# Antibody Fv mutations against phosphinothricin acetyltransferase

Target, a bacterial phosphinothricin acetyltransferase: MSILIRAAKLEDIPVILEINNYEILQTTVNYDIVPKTLEEQENWIHQKENAGFPILVAEINGRVEGFAFYGTFRPKYGYRFTVEHSVYIGPDSRGKGLGRKLMEQLIGIAKEAGYHSMVGGIDSSNLGSLEFHRKLGFREVGRFKEIGHKFDKWLDLIFVQLLLEESN

Starting Fv: VH: EVQLVESGGGLVQPGGSLRLSCAASGFTYNNFYIHWVRQAPGKGLEWVASILMYSGSTSYADSVKGRFTISADTSKNTAYLQMNSLRAEDTAVYYCARTGYVSPWNPGVLAYWGQGTLVTVSS VL: DIQMTQSPSSLSASVGDRVTITCRASQSIIDLLAWYQQKPGKAPKLLIYSAFRLKSGVPSRFSGSRSGTDFTLTISSLQPEDFATYYCQQTYSSPYTFGQGTKVEIK

Predicted complex (target, then binder):
């Protein structure tokens, strides 16, 4: 089994779309409710590229099975050293270390880009993701009660944070 | 470890051409800028040109626009500076430098530097 | 082009002195300014970016500050290894212009 982490390419868009739409339609990992079109997903990659934000994919044996990225936390200048990330692993590929490899590289890129802080929003019911982020060194820093609504339920969003301290 | 190695400097007559190379290594992600900065003997630093390795987007100082062309070969992680119509005032040590990975504030921030290559333009 | 006016052009100081170098931009550049150190025969080295952020590995005796379009590099207690030429550079927009340099000499 060979695992490769690399920058996303345009040919990866269909599989990124498939992973993304599964979460949109089936879970509360993503608070979106309308599935994305191929064109929308293509525009998203162009927007990230134009802003200089990374999109990483994870391959197992040449097949893309996950992706991770970061972007603007909030568009006001005072937040410029803080990024918000997301990480997605296809359901058939969980437990194979892809998420850890993706996030370790994404964190390294953020540090090398000079960011100070990385945040993420995780649905409170997603205990697996909360534990995963805790093991990577993220700390829970807040809980927004009933900030999301999906599947006819109000959803609590937990924010986690990693300070990107430079080592010696 | 990020390393930048310049090559291609030398002696050339006015009106001549040279091509400088900047071989970059020590990374697996290519979303950063390569810049050329030059320093004439006994003088300060002068920004010359930049290229975003990922996209090939370029910028030039007015003093070199139309005469110098910066380009990249992403398969070799190498940037080039093609210098045409050289003049005596182009005599300098030419440094290549690299930004960190792209962020909104760092396109011009030169985090890593090569050791430079000397270009001498004289008869 | 954004002009960067750096002063003084040179200074002499003793080990332990507080040293201050200034740089003025000809227009607003927000905090998008970098400071570099260059020793004779060597490539420049990034010290500070975004006016106040130290690059990893740079000693804490170096600091940067901003007041409007005026920027300051401070060495709180000069060490023998700090004699060098220092350059500011605006990183707001291309062409990414440098100041003329300040040579710091140890008395």
């Amino acid at each position: 089994m060979s695992i490769l982490i690399r920058a996303a390419k345009l040919e990866d868009i269909p599989v990124i779309l498939e992973i993304n739409n599964y979460e949109i339609l089936q879970t509360t990992v993503n608070y979106d409710i309308v599935p994305k079109t191929l064109e929308e997903q293509e525009n998203w990659i162009h927007q990230k590229e134009n802003a200089g934000f990374p999109i990483l994919v994870a391959e197992i044996n040449g097949r893309v099975e996950g992706f991770a990225f970061y972007g603007t936390f909030r568009p006001k200048y005072g937040y410029r050293f803080t990024v918000e990330h997301s990480v997605y692993i296809g359901p058939d590929s969980r437990g194979k270390g892809l998420g850890r490899k993706l996030m370790e590289q994404l964190i390294g890129i953020a540090k090398e880009a000079g960011y100070h802080s990385m945040v993420g929003g995780i649905d409170s019911s997603n205990l697996g993701s909360l534990e995963f982020h805790r093991k990577l060194g993220f700390r829970e820093v807040g809980r927004f009660k009933e900030i999301g609504h999906k599947f006819d339920k109000w959803l609590d969003l937990i924010f986690v944070q990693l300070l990107l301290e430079e080592s010696n | 470890e990020v390393q930048l190695v310049e090559s291609g400097g030398g002696l050339v007559q006015p009106g001549g051409s040279l091509r400088l190379s900047c071989a970059a290594s020590g990374f697996t992600y290519n979303n950063f800028y390569i810049h050329w900065v030059r320093q004439a003997p006994g003088k300060g630093l002068e920004w010359v040109a930049s290229i975003l390795m990922y996209s090939g987007s370029t910028s030039y100082a007015d003093s070199v626009k139309g005469r110098f062309t910066i380009s990249a070969d992403t398969s070799k992680n190498t940037a080039y500076l093609q210098m045409n119509s050289l003049r005596a005032e182009d005599t300098a040590v030419y440094y290549c430098a690299r930004t960190g990975y792209v962020s909104p504030w760092n396109p011009g921030v030169l985090a890593y530097w090569g050791q430079g290559t000397l270009v001498t333009v004289s008869s | 082009d954004i002009q960067m006016t750096q002063s003084p052009s040179s200074l002499s100081a003793s080990v332990g002195d507080r040293v201050t170098i200034t740089c003025r931009a000809s227009q607003s550049i927000i905090d998008l300014l970098a400071w570099y150190q260059q020793k004779p025969g060597k490539a420049p080295k990034l010290l500070i970016y975004s006016a106040f952020r130290l690059k990893s590995g740079v000693p804490s005796r170096f600091s940067g500050s901003r007041s409007g379009t005026d920027f300051t590099l401070t060495i709180s207690s000069l060490q023998p290894e700090d004699f060098a030429t220092y350059y500011c550079q605006q990183t707001y927009s291309s062409p990414y212009t440098f100041g003329q340099g300040t040579k710091v000499e140890i008395k």

Numbering is sequential along each chain, and antibody residues are marked heavy or light. The structures were predicted, and the binding outcomes were computed from their interfaces rather than measured.

The site covered target E49 to P54, a helical face bearing I109, E112 and A113, the following G114 and Y115, and a patch formed by Y77, R80 and F81. CDR-H3 lay across the middle, with heavy R98 salt-bridged to target E112, and the light chain met the Y77 patch. Each candidate was built on the baseline, the best design so far.

## 1. Heavy F32Y/S103P

Heavy F32Y/S103P, compared with the baseline, produced far looser predicted binding. Heavy F32 in CDR-H1 had no stable contact, while heavy S103 in CDR-H3 rested against target Y115. Proline may have distorted that loop, but the candidate could not be placed reliably, and neither mutation was tested alone.

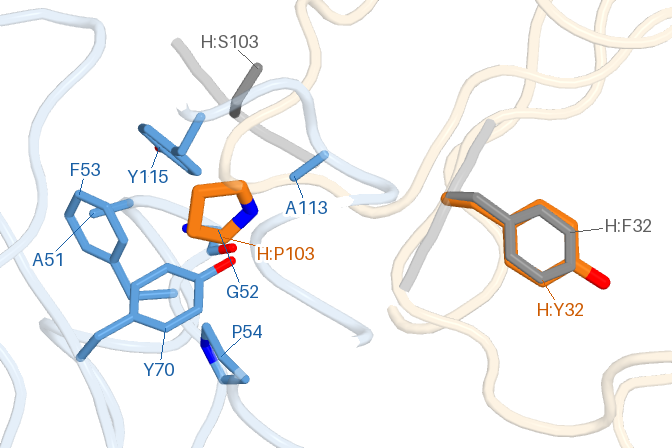
Heavy F32Y/S103P laid onto the baseline pose near target F53 and Y115, with old side chains gray, new ones orange and target residues blue. Dashes in these pictures mark polar contacts in a single prediction; only those that persist from model to model count as bonds in the text.

## 2. Heavy Y101D/V102I

Calculations indicated that heavy Y101D/V102I strongly disfavored complex formation. In CDR-H3, heavy Y101 had lain against target I109, E112 and A113, and heavy V102 against G52. The new pose was uncertain. Aspartate plausibly removed nonpolar cover while bringing a negative charge near target E112.

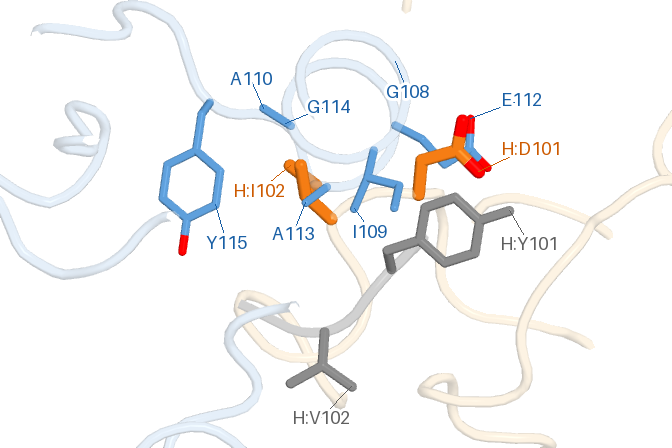
Heavy Y101D/V102I laid onto the baseline pose near target I109, E112 and A113.

## 3. Heavy Y112N, light D31E

With heavy Y112N and light D31E, the expected result was a loss of binding. Heavy Y112 in CDR-H3 had hydrogen-bonded to target E112, and light D31 in CDR-L1 had bonded to Y77 and salt-bridged R80. No dependable pose emerged. The shorter asparagine or the longer glutamate could have upset these bonds.

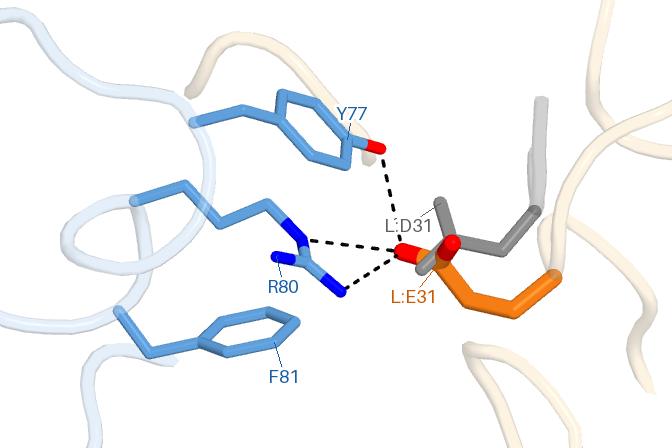
Light D31E beside target Y77, R80 and F81.

## 4. Light D31I/K55R

Light D31I/K55R appeared in the model to make the Fv much less potent at binding, and left its placement unresolved. Isoleucine could offer neither the hydrogen bond to target Y77 nor the salt bridge to R80. Light K55 in CDR-L2 had only grazed target E166, so the lost carboxylate seemed the likelier cause.

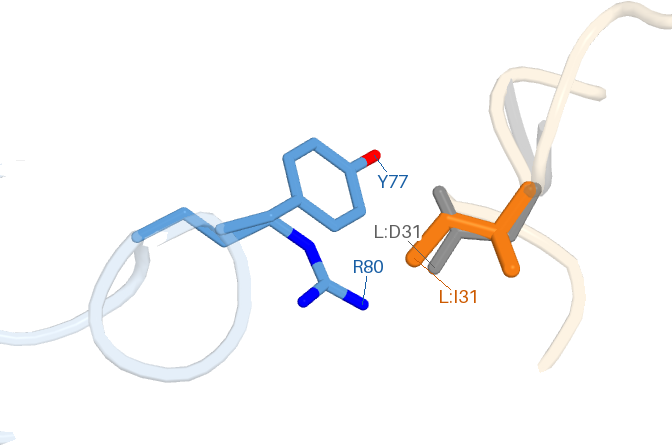
Light D31I laid onto the baseline pose near target Y77 and R80.

## 5. Heavy G100E, light I30L

Heavy G100E with light I30L gave a far looser predicted binder, with no trustworthy pose. Heavy G100 in CDR-H3 had brushed target E112, where another carboxylate might be repelled. Light I30 in CDR-L1 had leaned on target Y77, and leucine was a conservative replacement.

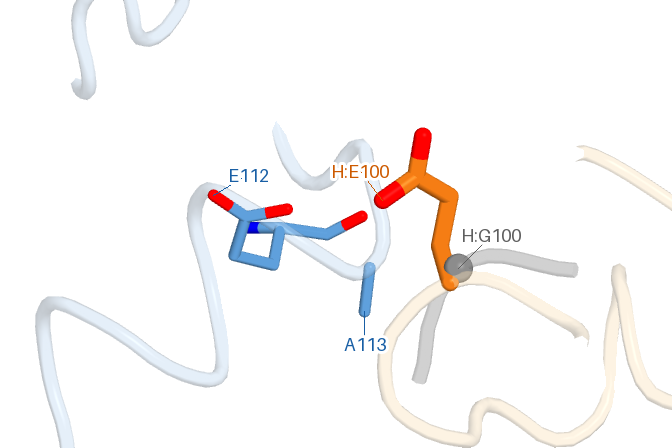
Heavy G100E beside target E112 and A113.

## 6. Heavy S55D/V102R, light L32N

Heavy S55D/V102R with light L32N produced tighter predicted binding and became the baseline. Heavy R102 kept valine's contact with target G52 and added a hydrogen bond to the N50 backbone. Arginine is a long donor suited to exposed carbonyls, and may explain the gain, though it was not isolated.

Heavy position 55 in CDR-H2 still made no lasting contact, and light position 32 in CDR-L1 still only skimmed target Y77. Heavy W105 gained contact with target A113, while light F52 left F81.

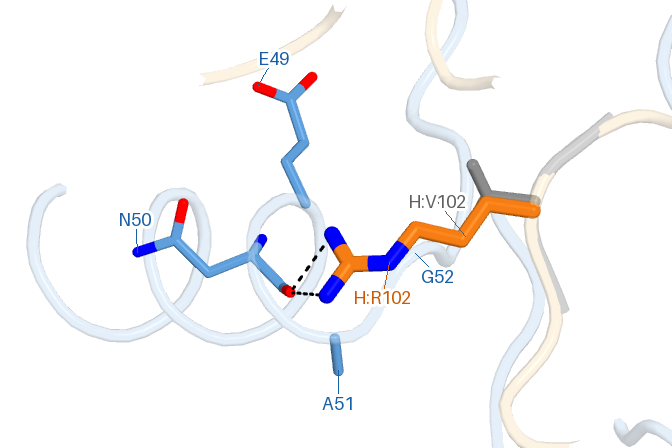
Heavy V102R beside target E49, N50, A51 and G52.

## 7. Heavy G100L/R102F, light L54A

Calculations indicated that heavy G100L/R102F with light L54A disfavored complex formation. Heavy L100 gained packing against target E112 and A113. Heavy F102 still covered target G52 but could not bond to N50, and heavy W105 lost F81, A113 and G114. These losses may have outweighed the gain. Light position 54 in CDR-L2 had no stable contact in either form.

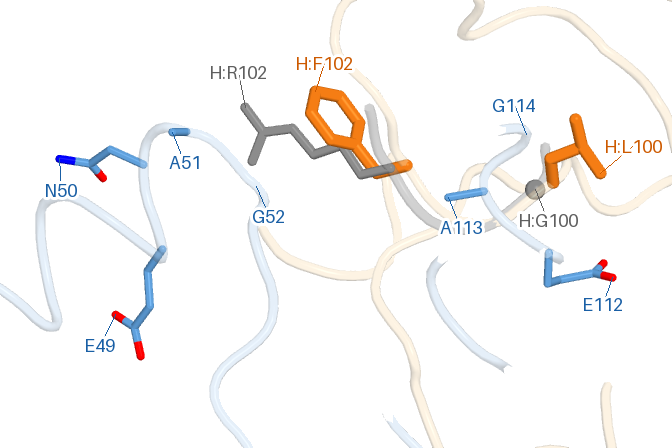
Heavy G100L/R102F beside target N50, G52, E112 and A113.

## 8. Heavy R102L/W105Y, light K55R

With heavy R102L/W105Y and light K55R, a large loss of binding was expected, and the pose was unreliable. Heavy W105 in CDR-H3 had spanned target R80, F81, A113 and G114 and bonded to the R80 backbone. Tyrosine's smaller ring might not fill that space, and leucine could not replace arginine's bond to target N50. Light K55 had no persistent contact.

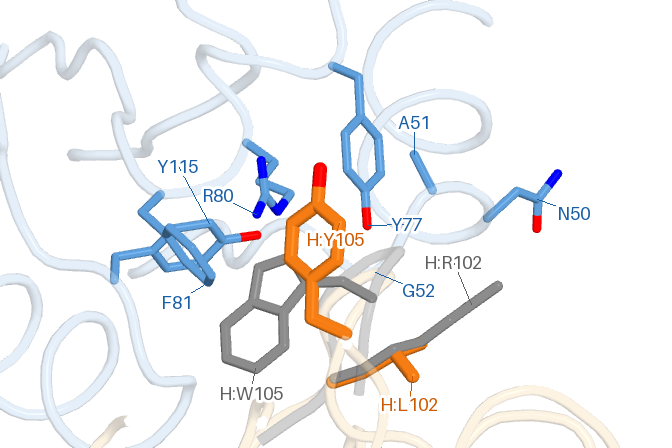
Heavy R102L/W105Y beside target N50, G52, R80 and F81.

## 9. Heavy N31D, light S50D/S56M

Heavy N31D with light S50D/S56M rendered the modelled Fv much less potent at binding, with no clear placement. Heavy N31 in CDR-H1 had bonded to the backbone of target E49. In CDR-L2, light S50 had touched target F81, and light S56 had grazed E166 and N168. Carboxylates beside an acidic residue and an aromatic ring were plausible liabilities.

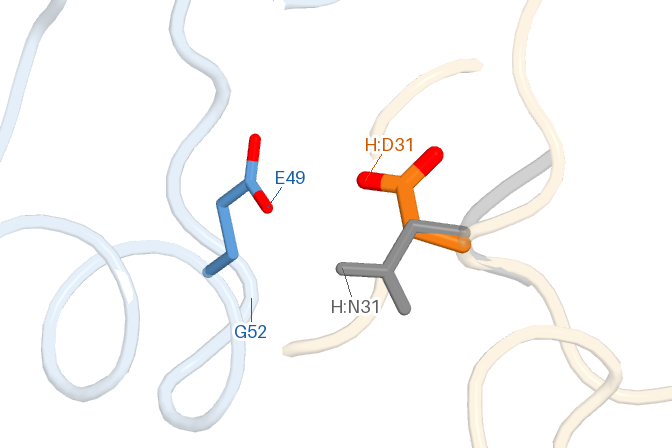
Heavy N31D laid onto the baseline pose near target E49 and G52.

## 10. Heavy Y29W/Y101S/N106M

Heavy Y29W/Y101S/N106M gave a far looser predicted binder. Heavy W29 in CDR-H1 kept target I109 and exchanged P54 for A7 and L56. Heavy S101 bonded to target E112 but lost I109. Heavy M106 in CDR-H3 merely packed against target A113, whose backbone asparagine had hydrogen-bonded.

Heavy W105 and Y112 also lost some packing, while light F52 regained target F81. The new contacts apparently did not replace the aromatic cover and backbone bond.

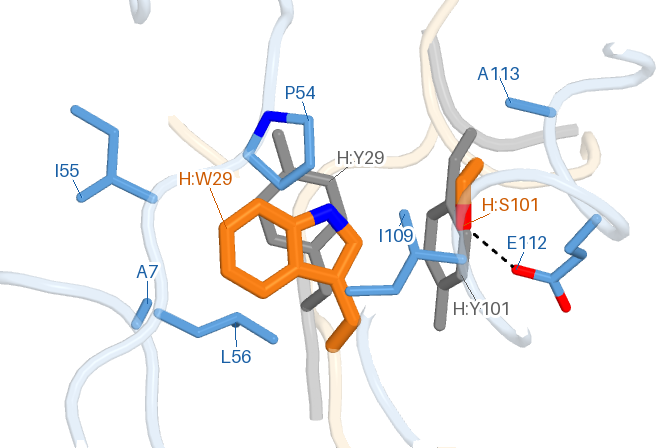
Heavy Y29W/Y101S beside target A7, L56, I109 and E112.

## 11. Heavy R102F, light N32S

Heavy R102F with light N32S produced far looser predicted binding. Phenylalanine lay against target A51 and G52 but again gave up the N50 bond. Light S32 lost the faint contact with target Y77, and light F52 returned to F81. The result fitted a preference for a donor at heavy 102, although the contacts did not explain its size.

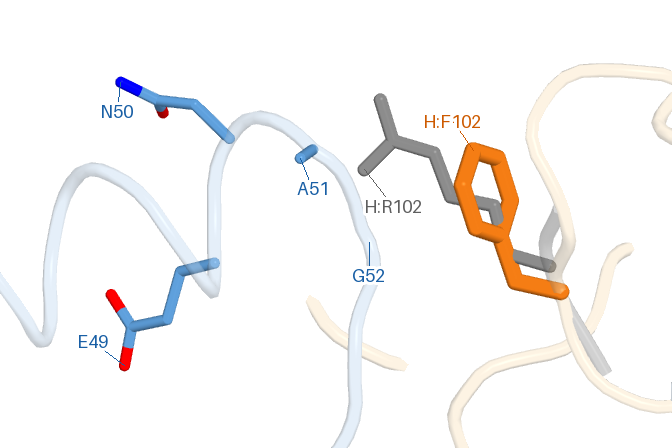
Heavy R102F beside target N50, A51 and G52.

## 12. Heavy S103Q/Y112L

Calculations indicated that heavy S103Q/Y112L strongly disfavored complex formation, and yielded no firm pose. Glutamine may have been too bulky for serine's place against target Y115. Leucine lacked the hydroxyl with which heavy Y112 could bond to target E112.

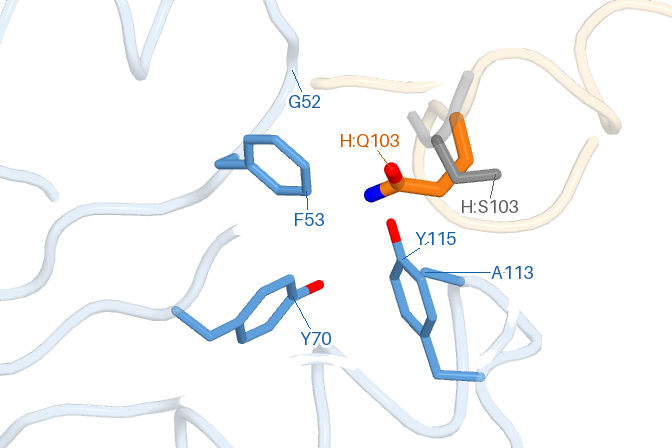
Heavy S103Q beside target F53, Y70 and Y115.

## 13. Light D31A/S56N

With light D31A/S56N, the expected result was a large loss of binding, and the pose remained in doubt. Alanine removed the group that had engaged target Y77 and R80. Light S56 had been only marginally in touch with target E166 and N168, which again pointed toward the aspartate.

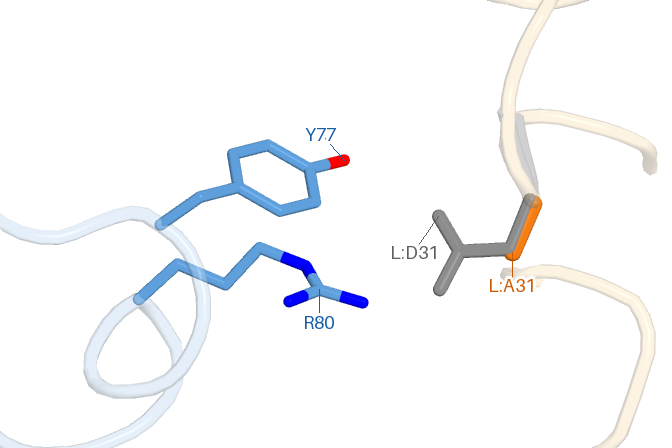
Light D31A laid onto the baseline pose near target Y77 and R80.

## 14. Heavy G100K/V109I

Heavy G100K/V109I made the modelled Fv much more potent at binding and became the baseline. Where glycine had brushed target E112, lysine packed against A113. Its aliphatic stem may have filled a gap, and although its charge could suit the nearby glutamate, no salt bridge appeared. Heavy position 109 in CDR-H3 made no stable contact before or after, but an indirect contribution remained possible.

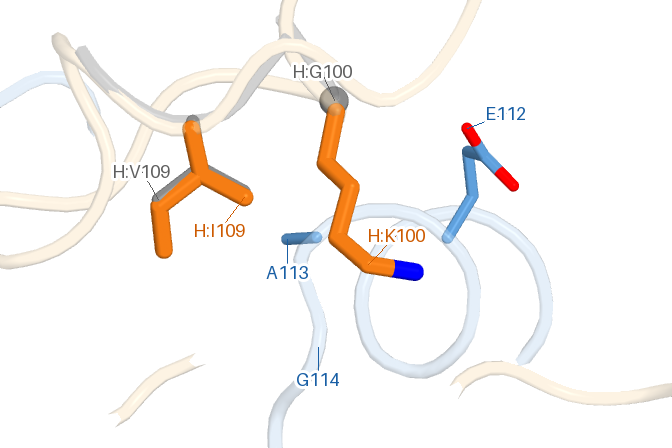
Heavy G100K/V109I beside target E112, A113 and G114.

## 15. Heavy T28I/K100G/G108V

Heavy T28I/K100G/G108V gave a looser predicted binder. Heavy I28 in CDR-H1 packed against target I5 and Q105, where threonine had only grazed Q105. Glycine at heavy 100 gave up target A113, and heavy position 108 in CDR-H3 remained without a steady contact.

Heavy Y54 lost its packing on target E49, heavy R102 lost a bond to the E49 backbone, and heavy W105 traded F81 for Y77. Extra contact at the rim seemed not to offset the central losses.

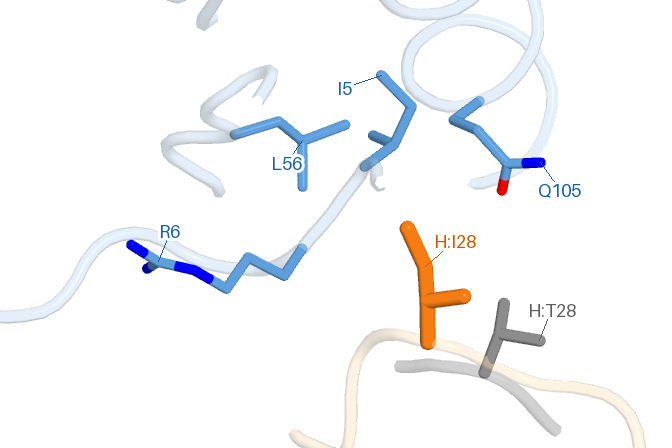
Heavy T28I beside target I5, L56 and Q105.

## 16. Heavy Y29D/P104G/Y112K

Heavy Y29D/P104G/Y112K produced far looser predicted binding and no credible pose. Heavy Y29 had covered target P54 and I109, heavy P104 had met F53, and heavy Y112 had bonded to E112. Aspartate was a poor match for nonpolar surface, and glycine may have loosened CDR-H3. Any attraction between lysine and target E112 did not rescue the combination.

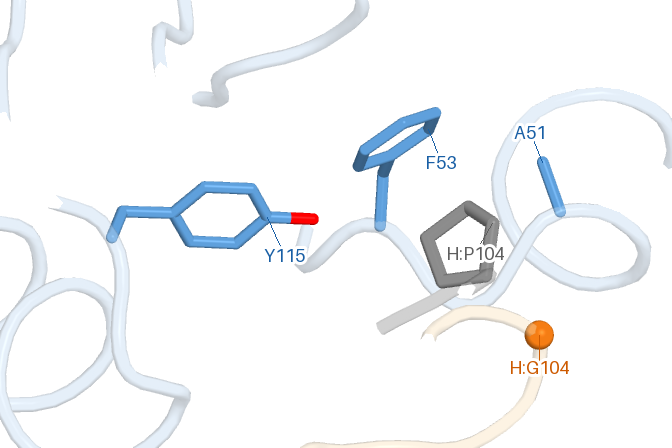
Heavy P104G laid onto the baseline pose near target A51, F53 and Y115.

## 17. Heavy K100P, light I30L

Calculations indicated that heavy K100P with light I30L favored complex formation, and both were kept. Proline packed against target E112 as well as A113 and may have stiffened CDR-H3, so a positive charge was apparently unnecessary. Light L30 retained target Y77, suggesting that heavy G100E had been the trouble in candidate 5.

Heavy Y29 gained target L56 and a hydrogen bond to Q105. Heavy Y101 gained target P54 but lost packing and a backbone-to-backbone bond with E112, and heavy W105 left A113.

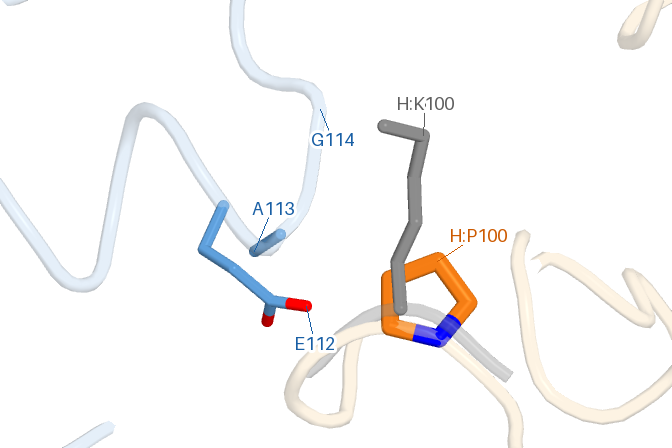
Heavy K100P beside target E112, A113 and G114.

## Final design

Candidate 17 was the best overall, carrying heavy S55D/G100P/V102R/V109I and light I30L/L32N. Its interface was modelled with confidence, and its predicted binding was far better than that of the starting Fv.

Final Fv: VH: EVQLVESGGGLVQPGGSLRLSCAASGFTYNNFYIHWVRQAPGKGLEWVASILMYDGSTSYADSVKGRFTISADTSKNTAYLQMNSLRAEDTAVYYCARTPYRSPWNPGILAYWGQGTLVTVSS VL: DIQMTQSPSSLSASVGDRVTITCRASQSILDNLAWYQQKPGKAPKLLIYSAFRLKSGVPSRFSGSRSGTDFTLTISSLQPEDFATYYCQQTYSSPYTFGQGTKVEIK

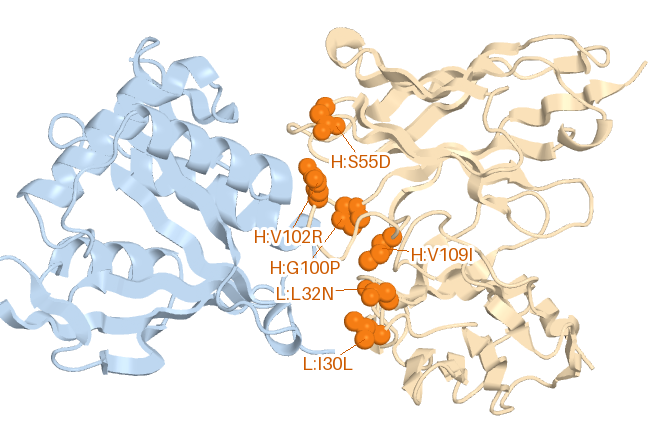
The final complex, with the target pale blue, the Fv pale orange and side chains that differ from the start as orange spheres.

## What the target favored

Because mutations always came in groups, these preferences are inferences. The predictions favored an interface centered on CDR-H3, with proline, or less so lysine, at heavy 100 against target A113. They favored arginine at heavy 102, donating to the target E49 and N50 backbone, and a small serine at heavy 103 against Y115. Heavy P104 met target F53, heavy W105 filled the space by R80, F81, G114 and Y115, and heavy N106 bonded to the A113 backbone.

Around that center, the predictions favored tyrosines at heavy 29 and 101 over target I109. Target E49 was bonded by heavy Y54, and target E112 by heavy R98 and Y112. The target Y77 and R80 patch suited aspartate at light 31, with an aliphatic neighbor at light 30, while light R53 covered target F81 and salt-bridged E165.

The predictions argued against new acids near target E112, swapping heavy R102 for a nonpolar residue, shrinking the interface aromatics, and replacing light D31, even with glutamate.